Side-chain substitutions in a nanobody against NusG

The starting design was a 126-residue nanobody modelled against the transcription termination/antitermination protein NusG from Bacillales, or possibly one domain of it. All structures and effects described here came from computation rather than experiment. Residues are numbered sequentially along each chain, not by an antibody scheme.

Target: MKWYALSVETGCEEIVRAIIRRDFAPSILHAIVPKRRLCEKKQGHIHYVVKTMFPGYLLIRTAMNTKTYYKLREVPKVYSILNNSQIQRKIYNSDDIVSISNIPEEEVSILFQLLDRNHIINLSGAIVINSRVQVKCGPLKGMEGIIQKVDKRKNRAKISLSFLGSERLIDVGLEILQQ

Starting nanobody: QVQLQESGGGLVMTGGSLRLSCAVSGRSLSDYNMAWFRQAPGKEREFVSGMDWSGLFTYSADSVKDRFTISRDKTKNTVYLQMNSLKPEDTAVYYCAAGDPYYGLQYFKAEDGDYWGQGTQVTVSS

Predicted starting complex, target first:
């Protein structure tokens, strides 16, 4: 069983996940849509929104084979299974050879450490000392090494995640706590 | 069907050590986040130490993090808890649990354990 990234129509990630959940047994294929909670400030009011972490993609866990590959391609709004040009797998069909790549376990493990039970990266709480951000609670506690920059005004941290060997910069929620 | 079986509990003196084992059968331990919980008399079951499905991450409660170490042996499909410098407050029934691998270990609560062992008693005497 390996992890793969499924390319889908942007905005249809949960619709595709629901179809997969209906059409595949969980023991054959499991699908996840990672999300992030953000703090937004409108006219002095703070509210929280949940956004897809990787728009146009979802993660699947399966023992990939020819049958599963083509059954996934039949799902509405599914475009492809992503390929990492450095590591490729071949799927053989009567007319074509198709290359796909699994997501490295290290990338998936790091991602899942950040997710809650609803697959959301929730807000972290931090304090500021001498212009340094120290995380006190939440998913980024113990994961400070992935924080690239903090926007205190917008209550956001930009984090770096590796995804199929490429760096992805993602905004997540970060609250500045009163000392 | 997944079954968990703990072993290695017993009576030990303050400052002593024990090693608990949790044998997983029916499925690979790499399909789950694995954790140890404990329950002392009159208290709720509490998280002790966990390991993620990949084996790359561990997470331990602050009260034990410098004394207890979680590990695994994939060939034996077994998770271990090495408990050192034991104290009377470590006296409890220790349970092994398996849960969904799709979230961080810090969110693994007693209500999220899908499979549980029967428990093994650890008693620390003064």
């Amino acid at each position: 069983m390996k992890w793969y990234a499924l390319s889908v129509e942007t905005g249809c990630e949960e619709i595709v996940r629901a179809i997969i959940r209906r059409d595949f047994a969980p023991s054959i294929l499991h699908a996840i849509v990672p999300k992030r909670r953000l703090c937004e400030k409108k006219q002095g009011h703070i509210h929280y929104v949940v956004k897809t972490m990787f728009p146009g993609y979802l993660l699947i866990r399966t023992a990939m084979n020819t049958k599963t590959y083509y059954k996934l391609r039949e799902v509405p709004k599914v475009y492809s299974i992503l390929n990492n040009s450095q590591i490729q797998r071949k799927i053989y069909n009567s007319d074509d050879i198709v290359s796909i790549s699994n997501i490295p376990e290290e990338e998936v493990s790091i991602l899942f450490q950040l997710l809650d039970r609803n697959h959301i990266i929730n807000l972290s709480g931090a304090i500021v000392i001498n212009s340094r951000v120290q995380v006190k609670c939440g998913p980024l506690k113990g994961m400070e090494g992935i924080i690239q920059k903090v926007d205190k005004r917008k209550n956001r941290a930009k984090i770096s995640l590796s995804f199929l060997g490429s760096e992805r910069l993602i905004d997540v929620g970060l609250e500045i706590l009163q000392q | 069907q997944v079954q968990l079986q703990e072993s290695g509990g017993g009576l030990v003196m303050t400052g002593g050590s024990l090693r608990l084992s949790c044998a997983v059968s029916g499925r690979s331990l790499s399909d789950y986040n694995m954790a140890w919980f404990r329950q002392a008399p009159g208290k709720e079951r509490e998280f002790v130490s966990g390991m993620d499905w990949s084996g790359l991450f561990t997470y331990s409660a602050d009260s034990v993090k410098d004394r207890f170490t979680i590990s695994r042996d994939k060939t034996k499909n077994t998770v271990y808890l090495q408990m050192n410098s034991l104290k009377p407050e470590d006296t409890a029934v220790y349970y092994c649990a398996a849960g969904d691998p799709y979230y961080g270990l810090q969110y693994f609560k007693a209500e999220d354990g899908d499979y549980w062992g029967q428990g093994t008693q650890v008693t620390v005497s003064s």

CDR2 lay against a target helix, with W53, L56 and F57 packing along the stretch from E105 to Q113, and D52 and S54 hydrogen-bonding to target S109. In CDR3, Y102 rested on target W3, H30, I32 and F112, while G104 formed backbone hydrogen bonds with target F112 and L115. Binder Y103 and Y107 covered the target loop from L115 to R117. Salt bridges joined binder D112 to target R117, and D31 of CDR1 to target R61.

Each variant was made from the best design so far, called the template, and compared with it.

1. Y102->W/Q106->T was predicted to bind far worse. Binder Y102 had sat against target W3, H30, I32 and F112, while binder Q106 only grazed the target. The larger indole may not have fitted the tyrosine's site, but the variant could not be placed reliably, and the two effects could not be separated.

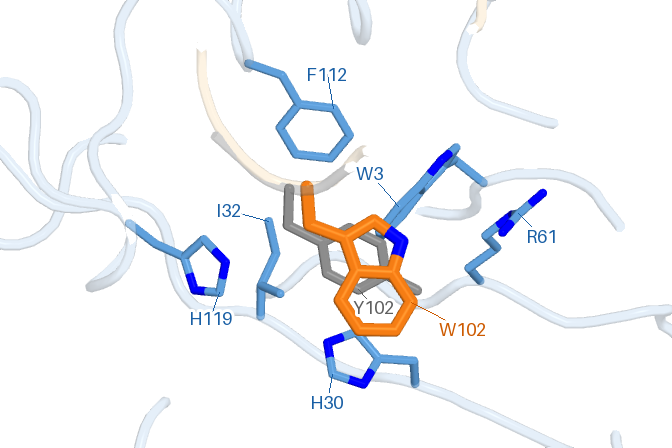
Y102->W beside target W3, H30, I32 and F112, with the old side chain in gray, the new one in orange and target residues in blue. Here and below, any dashes link polar atoms that lie close in one sampled model; a bond that most other predictions lack is treated as absent in the text.

2. G104->L/Y107->E caused a large predicted loss, leaving no dependable model of the complex. Binder G104 had bonded backbone to backbone with target F112 and L115, a close approach that a leucine could obstruct. Glutamate at binder 107 put a negative charge where a ring had packed on target L115 and D116. Either change could have been responsible.

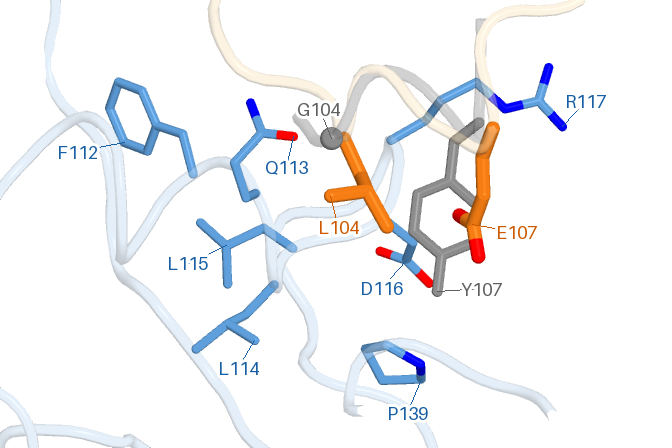
G104->L/Y107->E, laid onto the template's pose, near target F112, L115 and D116.

3. L56->M/Q106->R was predicted to bind better and became the template. In CDR2, methionine packed on target E106 as leucine had. In CDR3, the longer arginine hydrogen-bonded to the backbone of target G138, which glutamine had only brushed, and binder L105 gained a backbone hydrogen bond to target Q113. These contacts suggested a role for the arginine, although the methionine's share was unknown.

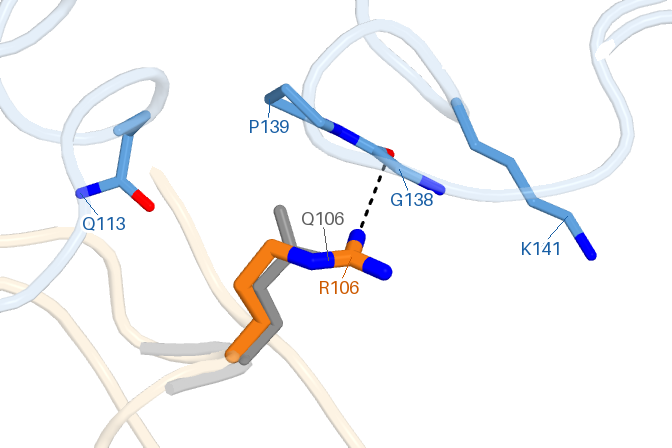
Q106->R with target Q113, G138, P139 and K141.

4. With G113->A, predicted binding was essentially unchanged, and the template was kept. Neither glycine nor alanine at this CDR3 position made lasting contact with the target, so the added methyl group apparently had little to help or hinder.

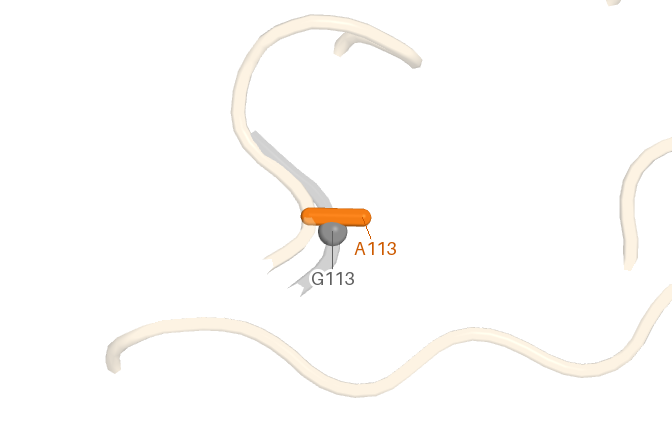
G113->A, with no target residue near enough to be drawn.

5. For R106->D/D112->E, the predicted effect was strongly negative, and the binding mode became uncertain. Aspartate at binder 106 could not donate the hydrogen bond that arginine had made to the backbone of target G138. Glutamate at binder 112 kept its charge, but its extra length may have disturbed the salt bridge to target R117.

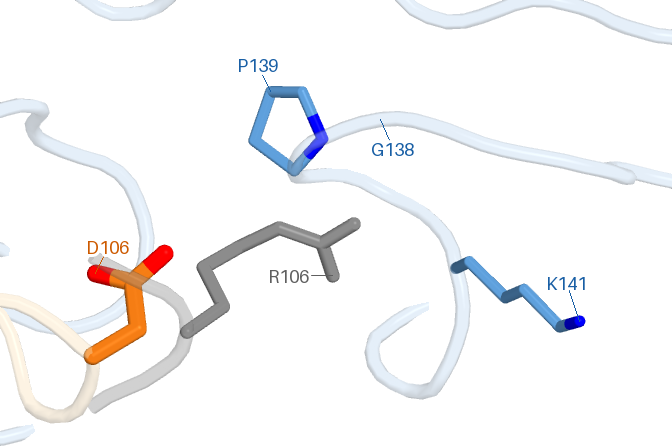
R106->D, laid onto the template's pose, near target G138, P139 and K141.

6. F57->M was predicted to impair binding. In the template, this CDR2 ring packed on target S109, I110, Q113 and M143, whereas methionine reached only S109 and Q113. Binder R106 also lost its bond to target G138, and new contacts from binder M56, Y102 and L105 did not compensate. A broad ring seemed to cover this helix face better than a narrow, flexible chain.

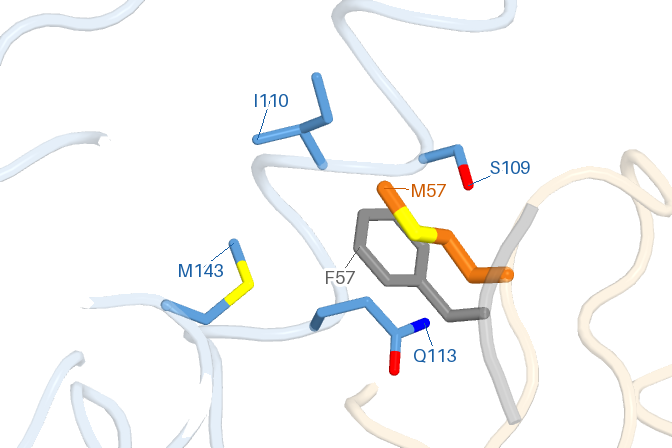
F57->M against target S109, I110, Q113 and M143.

7. Y103->R reduced predicted binding. The binder's tyrosine had packed on target D116 and R117 and hydrogen-bonded to R117. Arginine kept only the packing on R117 and brought two positive charges together, a likely source of repulsion. Some contacts formed elsewhere, but binder D31 lost its salt bridge and binder G104 its backbone bond to target L115.

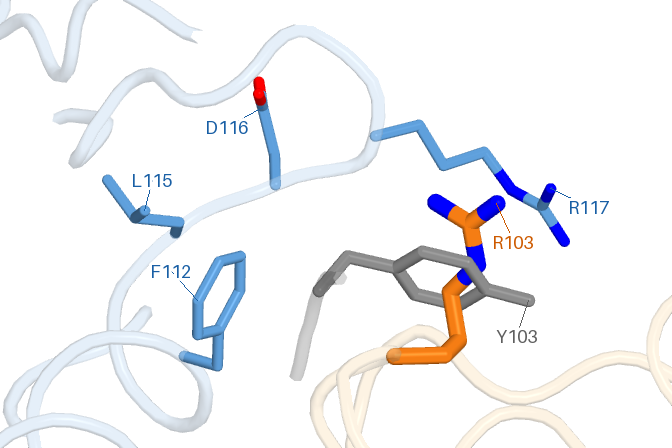
Y103->R beside target D116 and R117.

8. S54->G/D112->Y was predicted to bind worse. Glycine removed the CDR2 hydroxyl that had bonded to target S109. Tyrosine at binder 112 still packed on target R117 but, being uncharged, could not form a salt bridge. The backbone bond from binder L105 to target Q113 also disappeared, and the loss could not be assigned to one substitution.

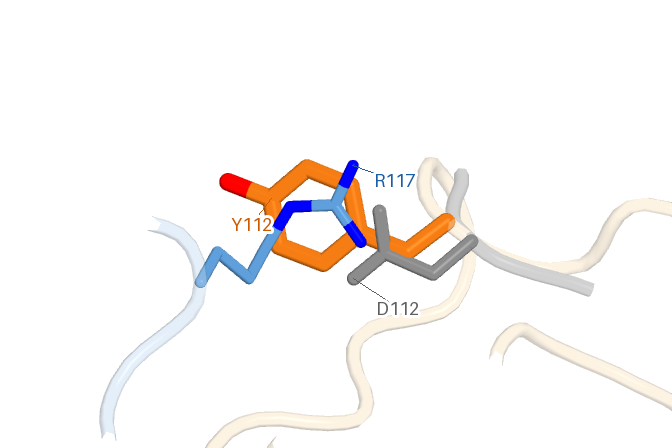
D112->Y beside target R117.

9. P101->I/G113->A produced a predicted gain and was adopted as the template. Proline at binder 101 had scarcely reached target R61 and F112, whereas the branched, hydrophobic isoleucine packed on target W3 and R61. Binder R106 also gained packing on target P139. Since G113->A had been neutral alone and the alanine still made no steady contact, the isoleucine probably accounted for the gain.

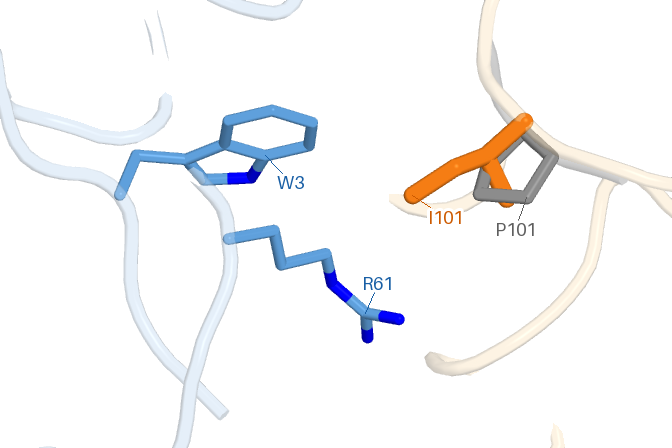
P101->I with target W3 and R61.

10. With M56->F/R106->N, predicted binding was greatly reduced. The nanobody shifted on the target, and the phenylalanine retained none of methionine's packing on target E106. The short asparagine only skimmed target Q113, where arginine had bonded to the backbone of target G138 and K141 and packed on P139. Both positions thus lost their hold, and either might have caused the shift.

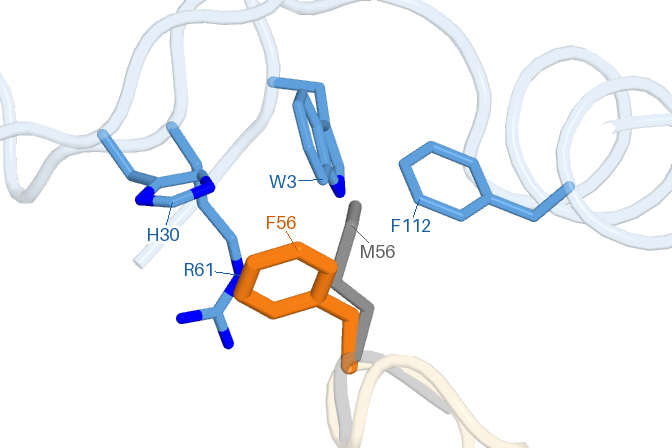
M56->F, with the template laid onto the variant's pose and target W3, H30, R61 and F112 drawn.

11. M56->R was predicted to improve binding and became the template. Like methionine, arginine packed on target E106. A positive charge near that glutamate may have helped, but no salt bridge appeared, so the contacts did not fully explain the gain. Binder D52 and S54 lost their hydrogen bonds to target S109, which suggested that these were dispensable here.

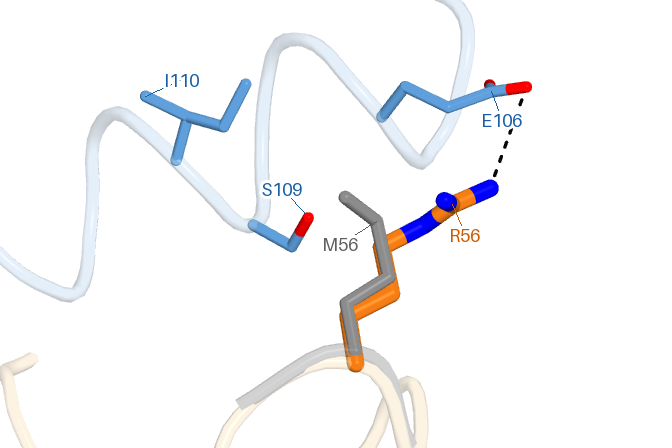
M56->R with target E106, S109 and I110.

12. A large predicted loss followed from Y102->G/Y103->N, for which no reliable pose was found. Binder Y102 had packed on target W3, H30, I32, R61 and F112, and binder Y103 on target D116 and R117. Removing both rings at once presumably stripped too much packing surface from CDR3.

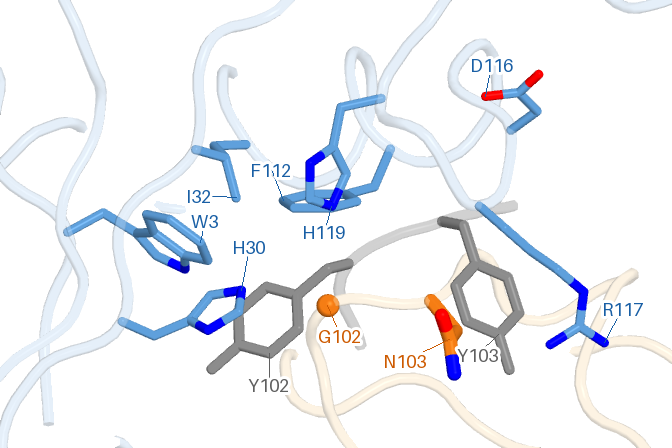
Y102->G/Y103->N among target W3, H30, I32, F112, D116 and R117.

13. The predicted effect of R56->W/R106->Q was negative. Tryptophan still packed on target E106 but offered it no opposite charge. Glutamine, the original residue at binder 106, again made only glancing contacts and lacked the bond to target G138. Binder Y102 also lost contact with target R61. The result fitted a preference for long basic residues at these positions without isolating either.

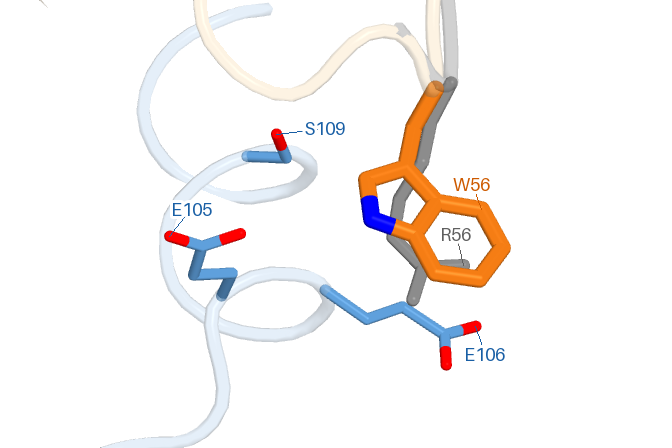
R56->W near target E105, E106 and S109.

14. D52->T/W53->K was predicted to bind much worse, and its position on the target was unresolved. Binder D52 had been only marginally in contact, while W53 had packed on target W3, E105, V108 and S109. Exchanging that broad ring for a thin, charged chain was the likelier cause, though it was not tested alone.

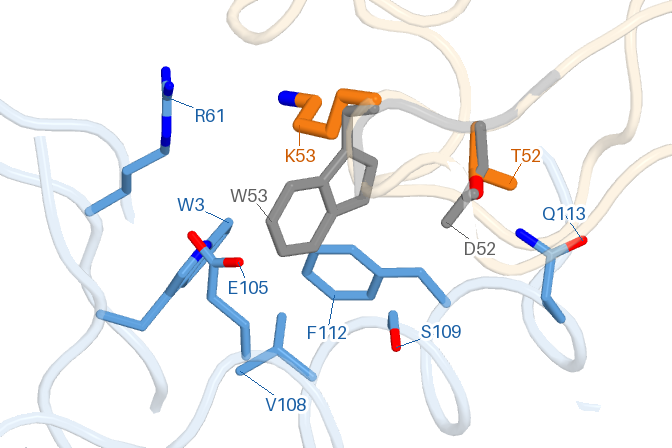
D52->T/W53->K, laid onto the template's pose, near target W3, E105, V108 and S109.

15. Y102->N sharply reduced predicted binding. The binder's asparagine hydrogen-bonded to target H30 and H119 and packed on W3, F112 and H119, but it gave up the tyrosine's packing on H30, I32 and R61. New hydrogen bonds were apparently a poor exchange for a ring covering this largely aromatic and hydrophobic site.

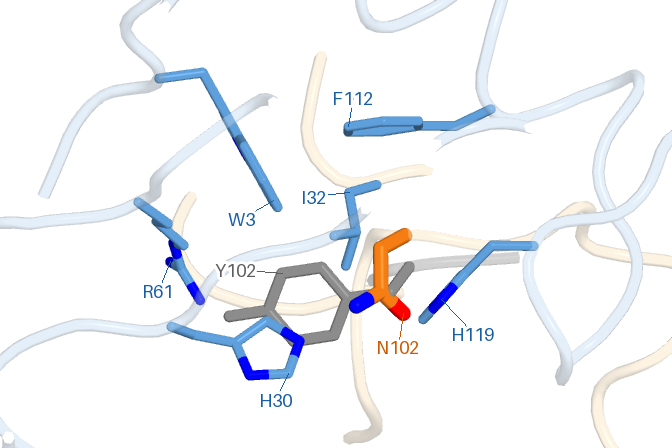
Y102->N among target W3, H30, I32, R61, F112 and H119.

16. For Y107->I, the predicted loss was large, and the complex could no longer be modelled with confidence. Binder Y107 had lain against target L115 and D116. Isoleucine is hydrophobic too, so the position probably needed something more particular to tyrosine, such as its reach, flat ring or hydroxyl.

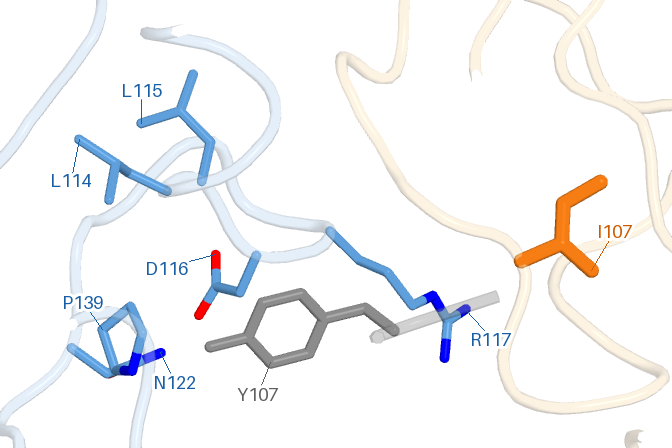
Y107->I, laid onto the template's pose, near target L115, D116 and R117.

17. R56->S/Y102->L was predicted to impair binding severely. Serine barely reached target E106. Leucine packed on target W3 and H30 and made a backbone bond to H119, but missed I32, R61 and F112. Binder G104 lost its backbone bonds, and binder Y103 its contact with target D116. The CDR2 hydrogen bonds to target S109 returned without offsetting these changes, and either substitution may have contributed.

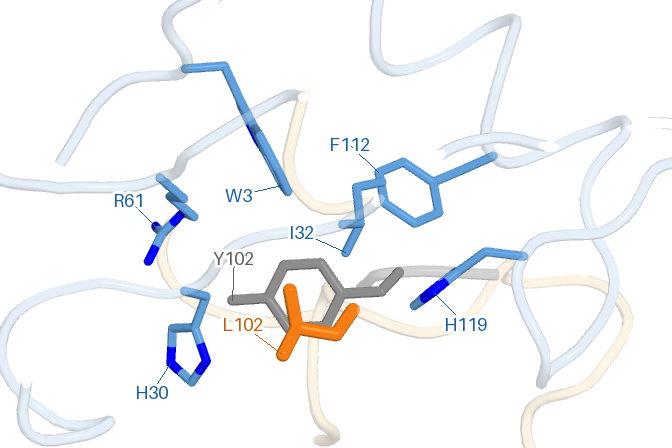
Y102->L among target W3, H30, I32, R61, F112 and H119.

18. R106->K left predicted binding about the same, so the arginine was retained. The binder's lysine kept the hydrogen bond to the backbone of target G138 and made another to that of K141. Either long, positively charged donor seemed able to reach this loop.

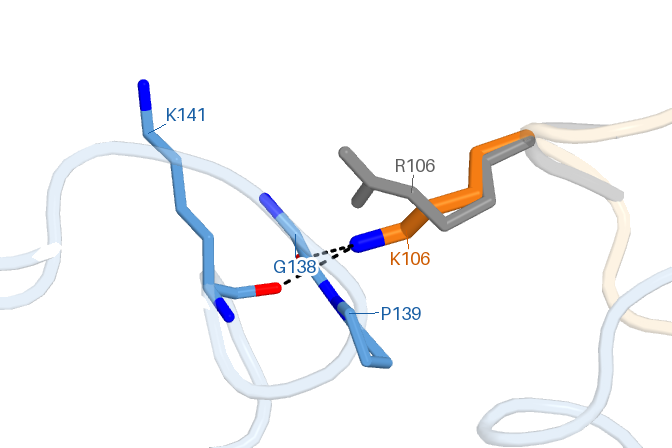
R106->K with target G138, P139 and K141.

The best design was variant 11, which carried L56->R/P101->I/Q106->R/G113->A relative to the start. It was predicted to bind far better than the starting nanobody, and its interface was modelled with confidence.

Final nanobody: QVQLQESGGGLVMTGGSLRLSCAVSGRSLSDYNMAWFRQAPGKEREFVSGMDWSGRFTYSADSVKDRFTISRDKTKNTVYLQMNSLKPEDTAVYYCAAGDIYYGLRYFKAEDADYWGQGTQVTVSS

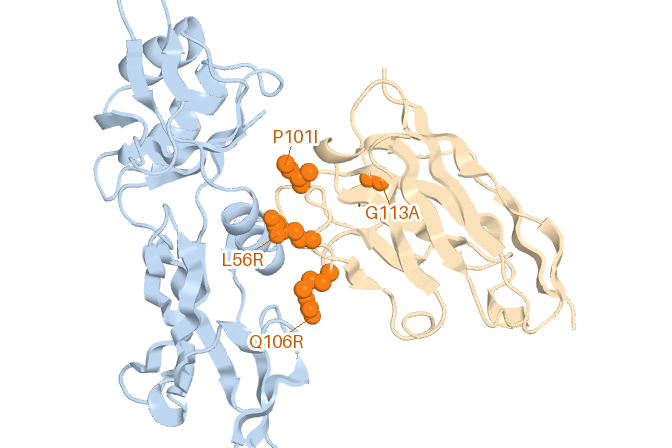
The final complex, with the target in pale blue, the binder in pale orange and side chains that differ from the start as orange spheres.

For this target, the predictions favored an aromatic core in the binder: Y102 on target W3, H30, I32 and F112, Y103 and Y107 on the loop from L115 to R117, and F57 on the helix. Each of these fared worse when singly replaced by a non-aromatic residue. Around them, the predictions favored isoleucine at binder 101 against target W3 and R61, arginine at binder 56 beside target E106, and arginine or lysine at binder 106 to reach the backbone of target G138. Binder W53, the close-fitting G104 and the salt-bridging D112 also appeared worth keeping, although they were only changed in pairs. Binder 113 tolerated glycine or alanine.

The changes to avoid, on these predictions, were trading a ring's packing for hydrogen bonds, shortening the side chain at binder 106, and placing a positive charge at binder 103 next to target R117.